# Nanobody edits against a bacterial cupin type-2 domain-containing protein

Target sequence: MPATTFTNLAKEVDIPDDGTISKTLYQDDRLKVVLFGFAAGQELSEHTAAVPAVLQFLDGEATVTLGGDEFVSQPNTFVHMPANLPHSIAAKKPTRMLLLLLKTPK

Starting nanobody, numbered sequentially along the chain: QVQLQESGGGLVQAGGSLRLSCTTSGLTFSISALSWFRQAPGEEREFVGAIILILEATDYADSVKGRFTISRDNAKNTFYLQMNSLKTEDTAVYYCAASTSLDHRRPEKYDYWGQGTQVTVSS

Folding the sequences together gives this model.
Amino acid sequence: MPATTFTNLAKEVDIPDDGTISKTLYQDDRLKVVLFGFAAGQELSEHTAAVPAVLQFLDGEATVTLGGDEFVSQPNTFVHMPANLPHSIAAKKPTRMLLLLLKTPK
Amino acid sequence: QVQLQESGGGLVQAGGSLRLSCTTSGLTFSISALSWFRQAPGEEREFVGAIILILEATDYADSVKGRFTISRDNAKNTFYLQMNSLKTEDTAVYYCAASTSLDHRRPEKYDYWGQGTQVTVSS
Repeated sequence: MPATTFTNLAKEVDIPDDGTISKTLYQDDRLKVVLFGFAAGQELSEHTAAVPAVLQFLDGEATVTLGGDEFVSQPNTFVHMPANLPHSIAAKKPTRMLLLLLKTPK
Repeated sequence: QVQLQESGGGLVQAGGSLRLSCTTSGLTFSISALSWFRQAPGEEREFVGAIILILEATDYADSVKGRFTISRDNAKNTFYLQMNSLKTEDTAVYYCAASTSLDHRRPEKYDYWGQGTQVTVSS
């Protein structure tokens, strides 16, 4: 089976002047990969997922909450979250974030 | 065109259970969230819960966590609100809604709404 390759993730989305764009880059029954582009001021309000997830920040700057803790991301910030951890992301600047959902086939 | 229709409302005793249905049509790939809101007389619409489609995630208002569950049946183009351990303060008109925004808790971010279904919880 062929590999799926993106040599420059930042070029896969153009961040809009206002709003949020998302693009599913890869999906199978074990993995879903989504790239987000947030304009400044955009957010993913607090939510939970039933599977573990990874957030990889590519550029920009966002306030991240994780289970009640809070920090501000930088380029190359990596986050692993266990299933069911409440989290939110609020972009302070235009921000690109990669999301990996780590699924178990049923 | 996106259309939403609620059903399943009614009268139920406190401590009881009720399942609401929202039948959908015309959902596009740009729809990012499917949600339930409720409104008691004289109050603003209140977020109840959502499925955030692109994230494969759910979110619930604190007042309903552990009692209400949202689920979806794509084959029937329907999503549900299972309400357990109902309290009199859950009495309201319940609305299903769909949004293209990832800001899923704010009712002003929803362009598509059902007509509402009444839920009355008696003591």

All structures here were computed, and the effect of each edit was judged from those predictions rather than measured.

## Trial 1: L55Y

L55Y, in the nanobody's CDR2, reduced predicted binding. Neither version settled into a reliable position on the target, so no contact explains the difference. The starting sequence remained the template, the best design so far and the basis for the next edit.

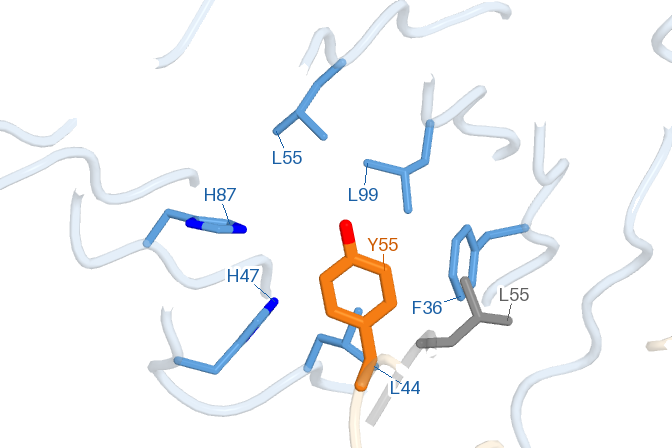
L55Y near target F36, L44 and H47, with the old binder laid onto the new pose, the old side chain gray, the new one orange and target residues blue. Throughout, dashed lines are the polar contacts of just the one model drawn; the text counts only contacts that most of the models share.

## Trial 2: L55Y, T58W and H104Y

Combining L55Y and T58W in CDR2 with H104Y in CDR3 also decreased predicted affinity. The added aromatic surface produced no dependable binding mode, and the edits were dropped.

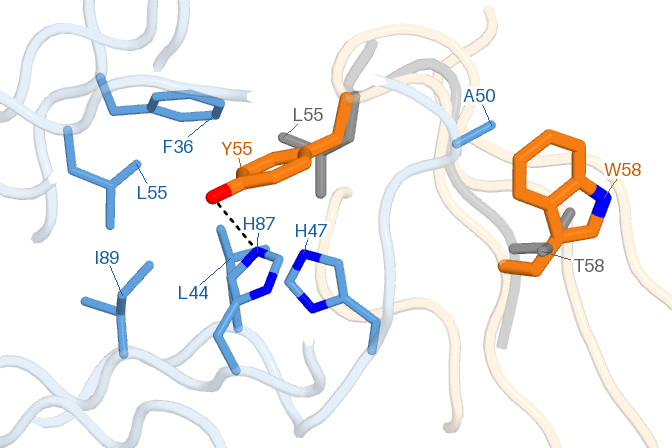
L55Y and T58W with target F36, L44, H47 and H87.

## Trial 3: I54P

I54P came out behind the template in the prediction. Proline restricts the backbone and removes its amide hydrogen, but with both placements uncertain, the cause could not be identified.

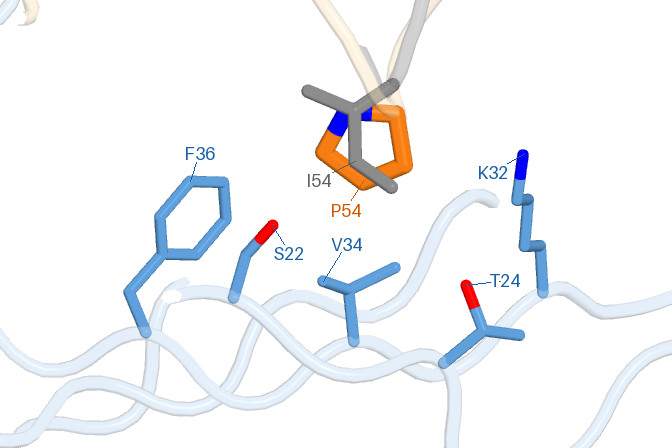
I54P beside target K32, V34 and F36.

## Trial 4: I52T

Predicted binding was reduced by I52T, which put a smaller, polar side chain into CDR2. Again there was no trustworthy interface to interpret, and isoleucine stayed.

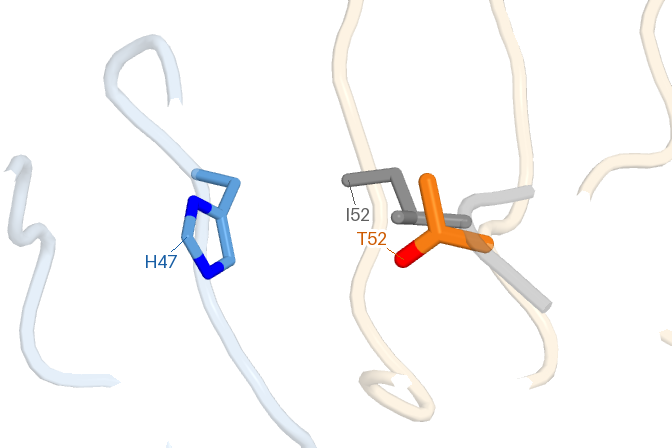
I52T and target H47.

## Trial 5: H104F

With H104F in CDR3, predicted affinity increased. The previously uncertain complex now had a defined arrangement, in which F104 packed against target loop residues S45 and H47 and hydrogen-bonded to S45 through its backbone. Histidine has the same backbone, so the less polar ring may have helped seat CDR3 against this loop. This design became the template.

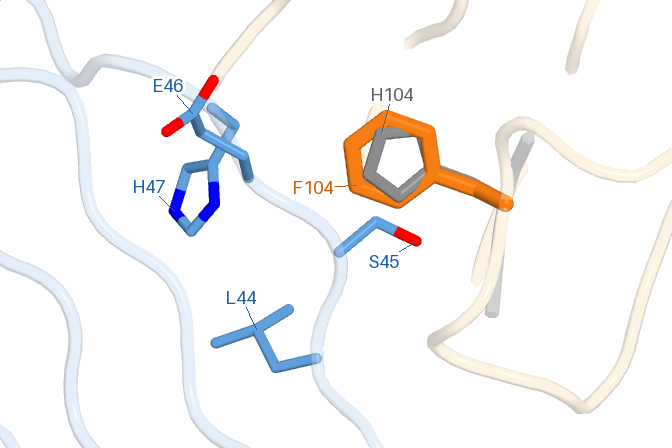
H104F at the target loop from L44 to H47.

## Trial 6: I54E, L55S and R105T

Together, I54E, L55S and R105T caused a large decrease in predicted affinity. In the template, I54 rested on target strand residues V34 and F36, and L55 on F36, L44 and H47. In CDR3, R105 lay against target S45 and hydrogen-bonded to the backbone of E46.

The variant had no reliable placement. Putting polar groups on a largely hydrophobic patch was a plausible cost, although the edits' effects could not be separated.

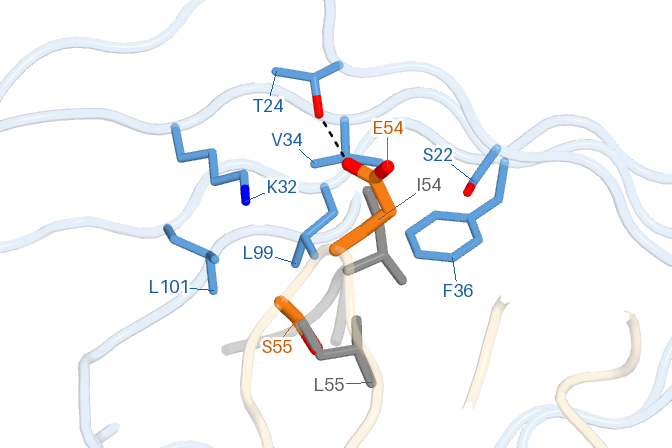
I54E and L55S with target V34, F36, L99 and L101.

## Trial 7: L55F, E56Y and R105A

The design carrying L55F, E56Y and R105A fell far behind in the prediction. The template's E56 formed salt bridges with target K32 and K103 and a hydrogen bond with Q27. Tyrosine could not supply that negative charge, alanine lacked the reach of R105, and phenylalanine changed the shape presented at position 55. Any of these could have contributed to the loss of a defined binding mode.

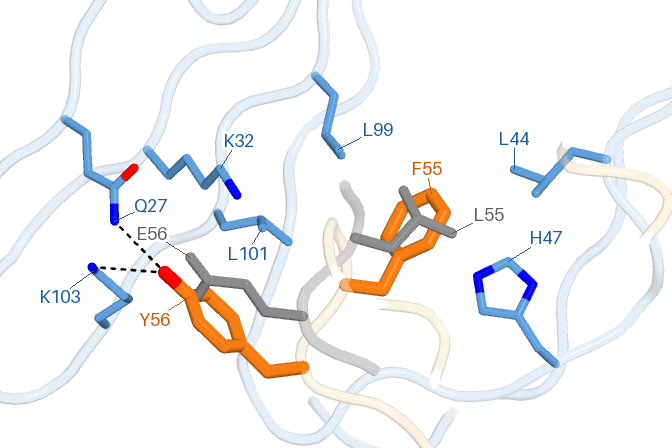
L55F and E56Y with target Q27, K32, L44, H47 and K103.

## Trial 8: I54V, T58I and F104Y

Predicted binding was reduced when I54V, T58I and F104Y were made together. T58 had only grazed target T48, whereas I54 and F104 had both packed against the target and hydrogen-bonded to it through their backbones. The new complex was too uncertain to show which edit mattered, and the template was retained.

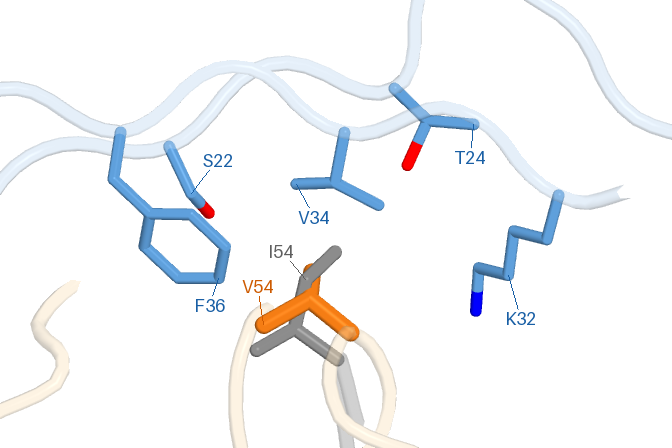
I54V near target K32, V34 and F36.

## Trial 9: I54V

I54V alone left predicted binding essentially unchanged. Like isoleucine, valine packed on target V34 and F36 and made a backbone hydrogen bond to K32. A slightly smaller branched side chain apparently sufficed, which pointed to the other edits, or the combination, as the problem in trial 8. The template kept isoleucine.

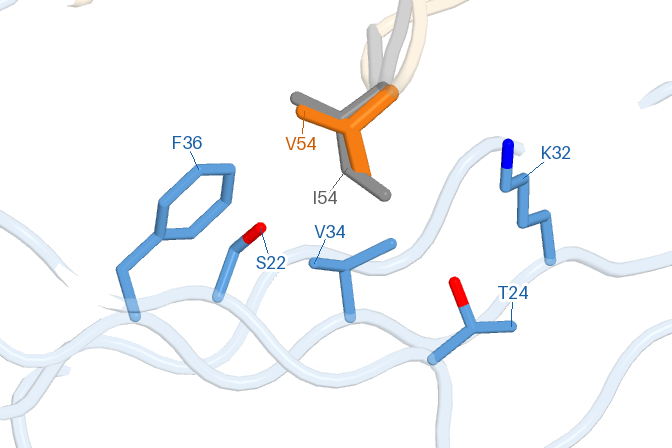
I54V with target S22, T24, K32, V34 and F36.

## Trial 10: R105K

R105K improved predicted binding and was carried forward. Lysine kept the positive charge, the packing on target S45 and the hydrogen bond to the backbone of E46. Its slimmer tip may have fitted this loop more easily, but the contacts themselves did not explain the gain.

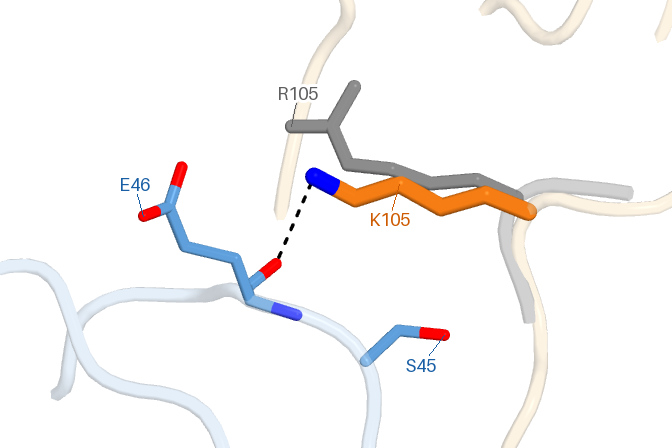
R105K beside target S45 and E46.

## Trial 11: S32Q

S32Q, in CDR1, came out ahead in the prediction. Serine had made no consistent contact, while the longer glutamine just reached target strand residues T20 and S22. Extending a polar group toward these hydroxyl-bearing residues may have helped, though the contact was faint. Q32 joined the template.

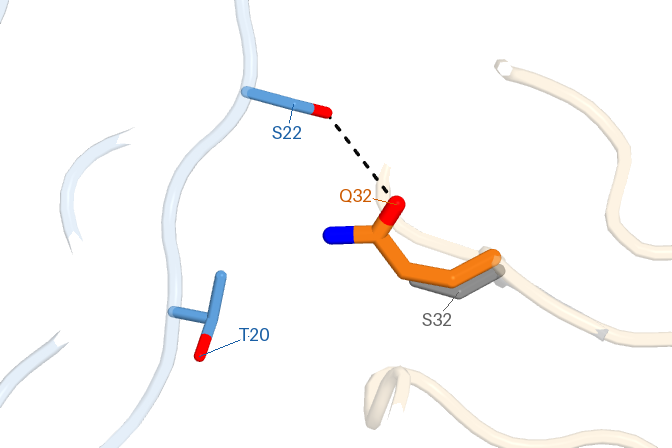
S32Q with target T20 and S22.

## Trial 12: F104Y

Predicted affinity decreased with F104Y alone. Both rings packed on target S45 and both residues kept the backbone hydrogen bond to it, so the contacts showed no clear cause. The added hydroxyl may have given up water without finding a partner, which would also fit the earlier preference for phenylalanine over histidine.

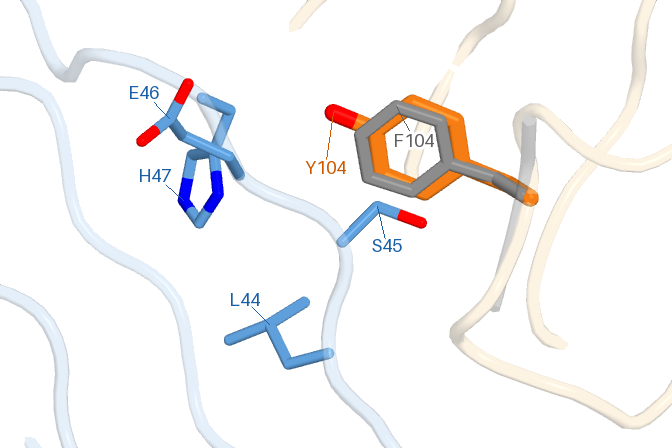
F104Y beside target L44, S45, E46 and H47.

## Trial 13: I54W

I54W greatly reduced predicted binding. Tryptophan kept the backbone hydrogen bond to target K32 and the contact with F36, but left V34 and reached L44, H47 and L99. The nanobody's L55 lost its contacts with F36, L44 and H47 and shifted to A49 and L101, while its I52 now met target H47.

The bulky ring seemed to have taken its neighbor's place and rearranged CDR2. New contacts evidently did not make up for the fit achieved with isoleucine or valine.

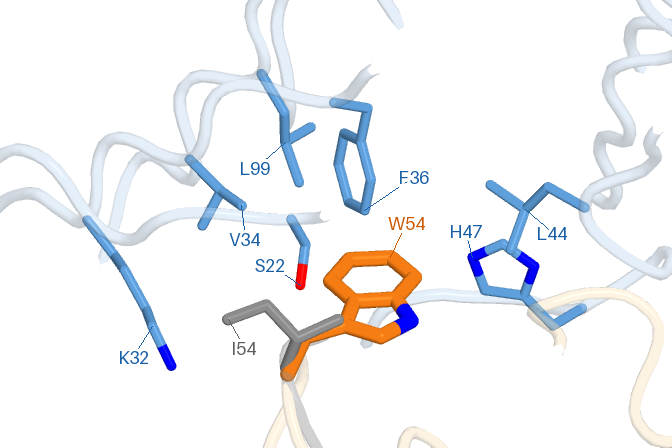
I54W among target V34, F36, L44, H47 and L99.

## Trial 14: K105R

Restoring arginine with K105R decreased predicted affinity. The contacts with target S45 and the E46 backbone again looked alike. The preference for lysine thus held with Q32 present, still without a visible explanation, and K105 stayed.

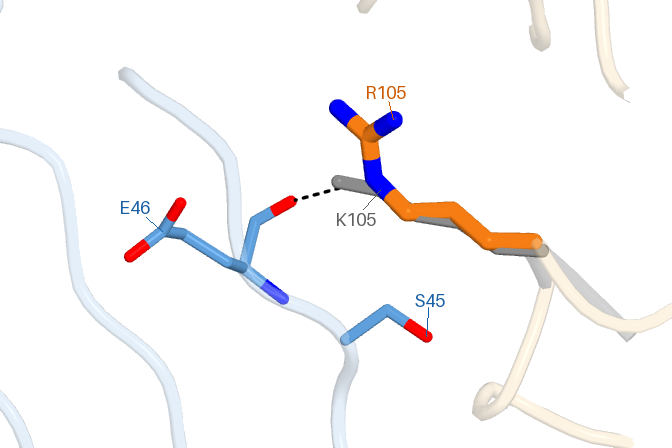
K105R next to target S45 and E46.

## Trial 15: L53E, I54V and T100R

L53E and I54V in CDR2, with T100R in CDR3, increased predicted affinity. L53 had merely brushed target K32, whereas E53 hydrogen-bonded to it through its backbone, without a salt bridge. V54 preserved the contacts of isoleucine, and R100 lightly touched target T20, where threonine had made no lasting contact.

Elsewhere, the nanobody's L102 gained packing on target T20 and F38, and its E56 on target L101, while L55 lost contact with target L44. The gain may have come from both loops settling differently. I54V had been neutral alone, and neither of the other edits could be credited individually. All three entered the template.

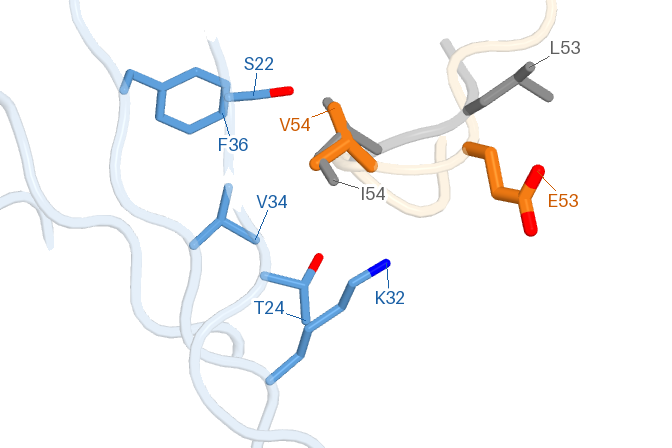
L53E and I54V with target K32, V34 and F36.

## Trial 16: L55R

The L55R variant came out behind in the prediction. Leucine had packed on target F36 and H47; arginine left F36, hydrogen-bonded to H47 and H87, and lay against L99. The nanobody's A57 and F104 also picked up contacts with target A49 and H47, respectively. The new hydrogen bonds probably did not repay the cost of placing a charge among hydrophobic residues and losing the leucine packing.

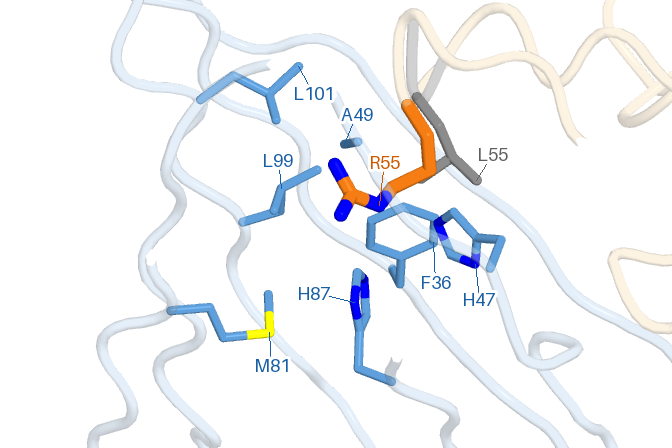
L55R with target F36, H47, H87 and L99.

## Trial 17: Q32H, F104W and K105R

Q32H, F104W and K105R together made no appreciable difference to predicted binding. By now, the template's Q32 hydrogen-bonded to target S22 and the T20 backbone. Histidine kept only the bond to S22 but packed along T20, I21 and S22. W104 extended its packing from target S45 to L44 and H47, while R105 lost the bond to the E46 backbone and scarcely met S45.

Since K105R alone had been unfavorable, broader packing by the new rings may have offset it. None of the edits was kept.

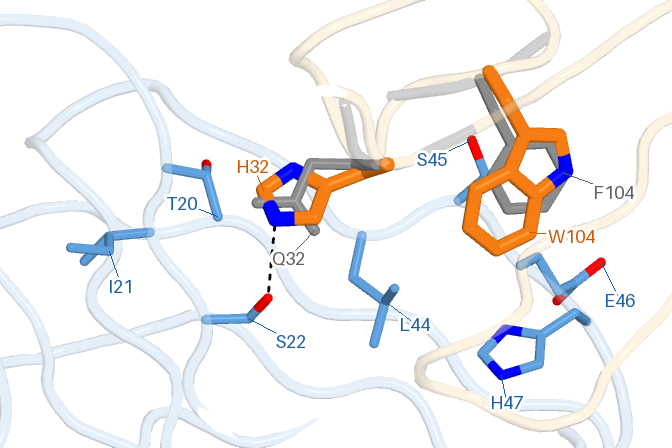
Q32H and F104W with target T20 to S22 and L44 to H47.

## Trial 18: R100Y

Predicted affinity held about level with R100Y. Either side chain only skimmed target T20. The nanobody's F104 gained contact with target H47, while L102 lost contact with T20. Position 100 appeared peripheral, with no particular need for a positive charge, and arginine was retained.

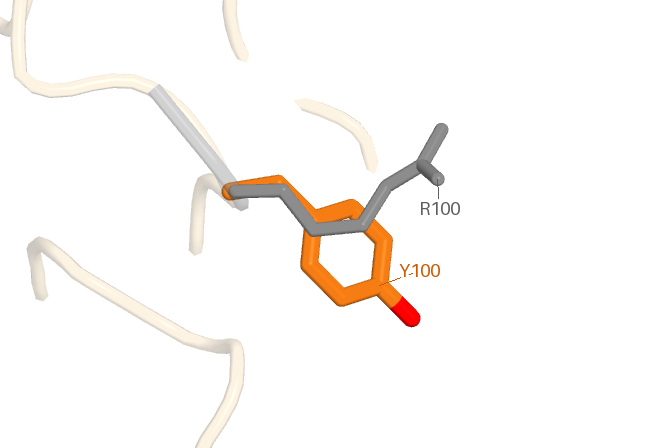
R100Y, with no target residue close enough to be drawn.

## Trial 19: L102Y, D103G and F104M

Changing three consecutive CDR3 residues through L102Y, D103G and F104M sharply reduced predicted binding. L102 had packed on target T20, F36, F38 and L44. Tyrosine added a hydrogen bond to S22 and kept the backbone pairing with S45, but lost F38 and another hydrogen bond to S45.

Despite lying near the like charge of target E43, D103 had packed against it, paired with its backbone and hydrogen-bonded to S45. Glycine hardly touched either residue, and M104 likewise only grazed S45. K105 lost its bond to the target's E46 backbone, although L55 regained target L44. CDR3 appeared to have loosened along this stretch, but no single edit could be blamed.

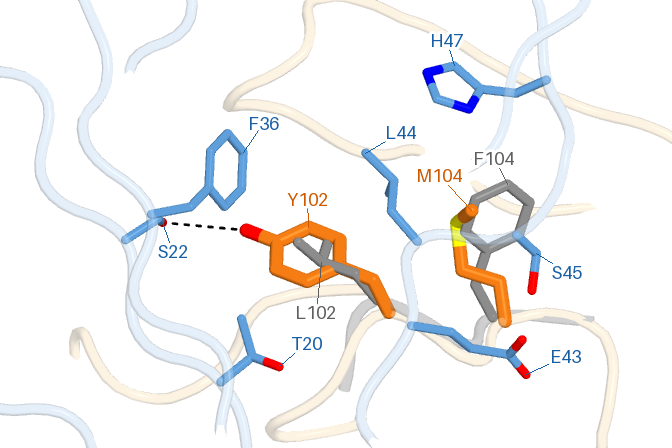
L102Y and F104M with target T20, S22, F36 and E43 to S45.

## The final design

The template from trial 15 was the best overall, carrying S32Q, L53E, I54V, T100R, H104F and R105K. It came out far ahead of the start in the prediction, with a confidently modelled interface.

Final nanobody: QVQLQESGGGLVQAGGSLRLSCTTSGLTFSIQALSWFRQAPGEEREFVGAIIEVLEATDYADSVKGRFTISRDNAKNTFYLQMNSLKTEDTAVYYCAASRSLDFKRPEKYDYWGQGTQVTVSS

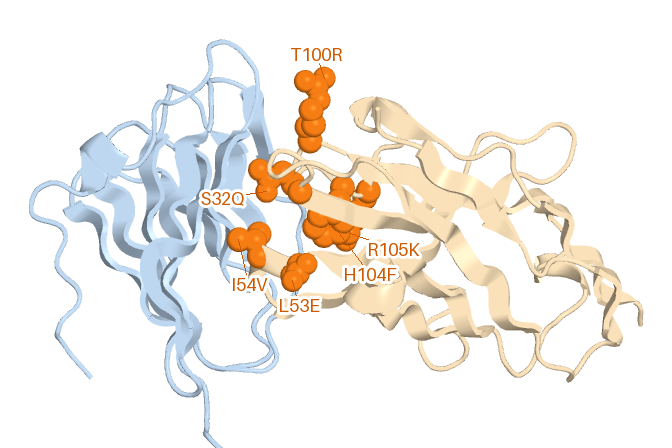
The final complex, with the target pale blue, the binder pale orange and side chains that differ from the start as orange spheres.

## What this target wants from a binder

In CDR2, the predictions favored compact hydrophobic side chains: valine or isoleucine at 54 against target V34 and F36, and leucine at 55 against F36 and H47. Beside them, the backbone at 53 and 54 bonded to target K32, and acidic E56 paired with target K32 and K103, although E56 was never tested alone.

In CDR3, the favored design placed L102 on target F36, F38 and L44, with residues 102 to 105 hydrogen-bonded along target E43 to E46, largely through backbone atoms. Phenylalanine was preferred to histidine or tyrosine at 104, and lysine to arginine at 105. In CDR1, glutamine at 32 offered the polar reach to meet target T20 and S22, while position 100 accepted arginine or tyrosine.

The predictions argued against tryptophan at 54, arginine at 55, and combined changes that made the hydrophobic CDR2 pair polar or replaced residues 102 to 104 at once. New contacts were no advantage when they displaced packing that already fitted.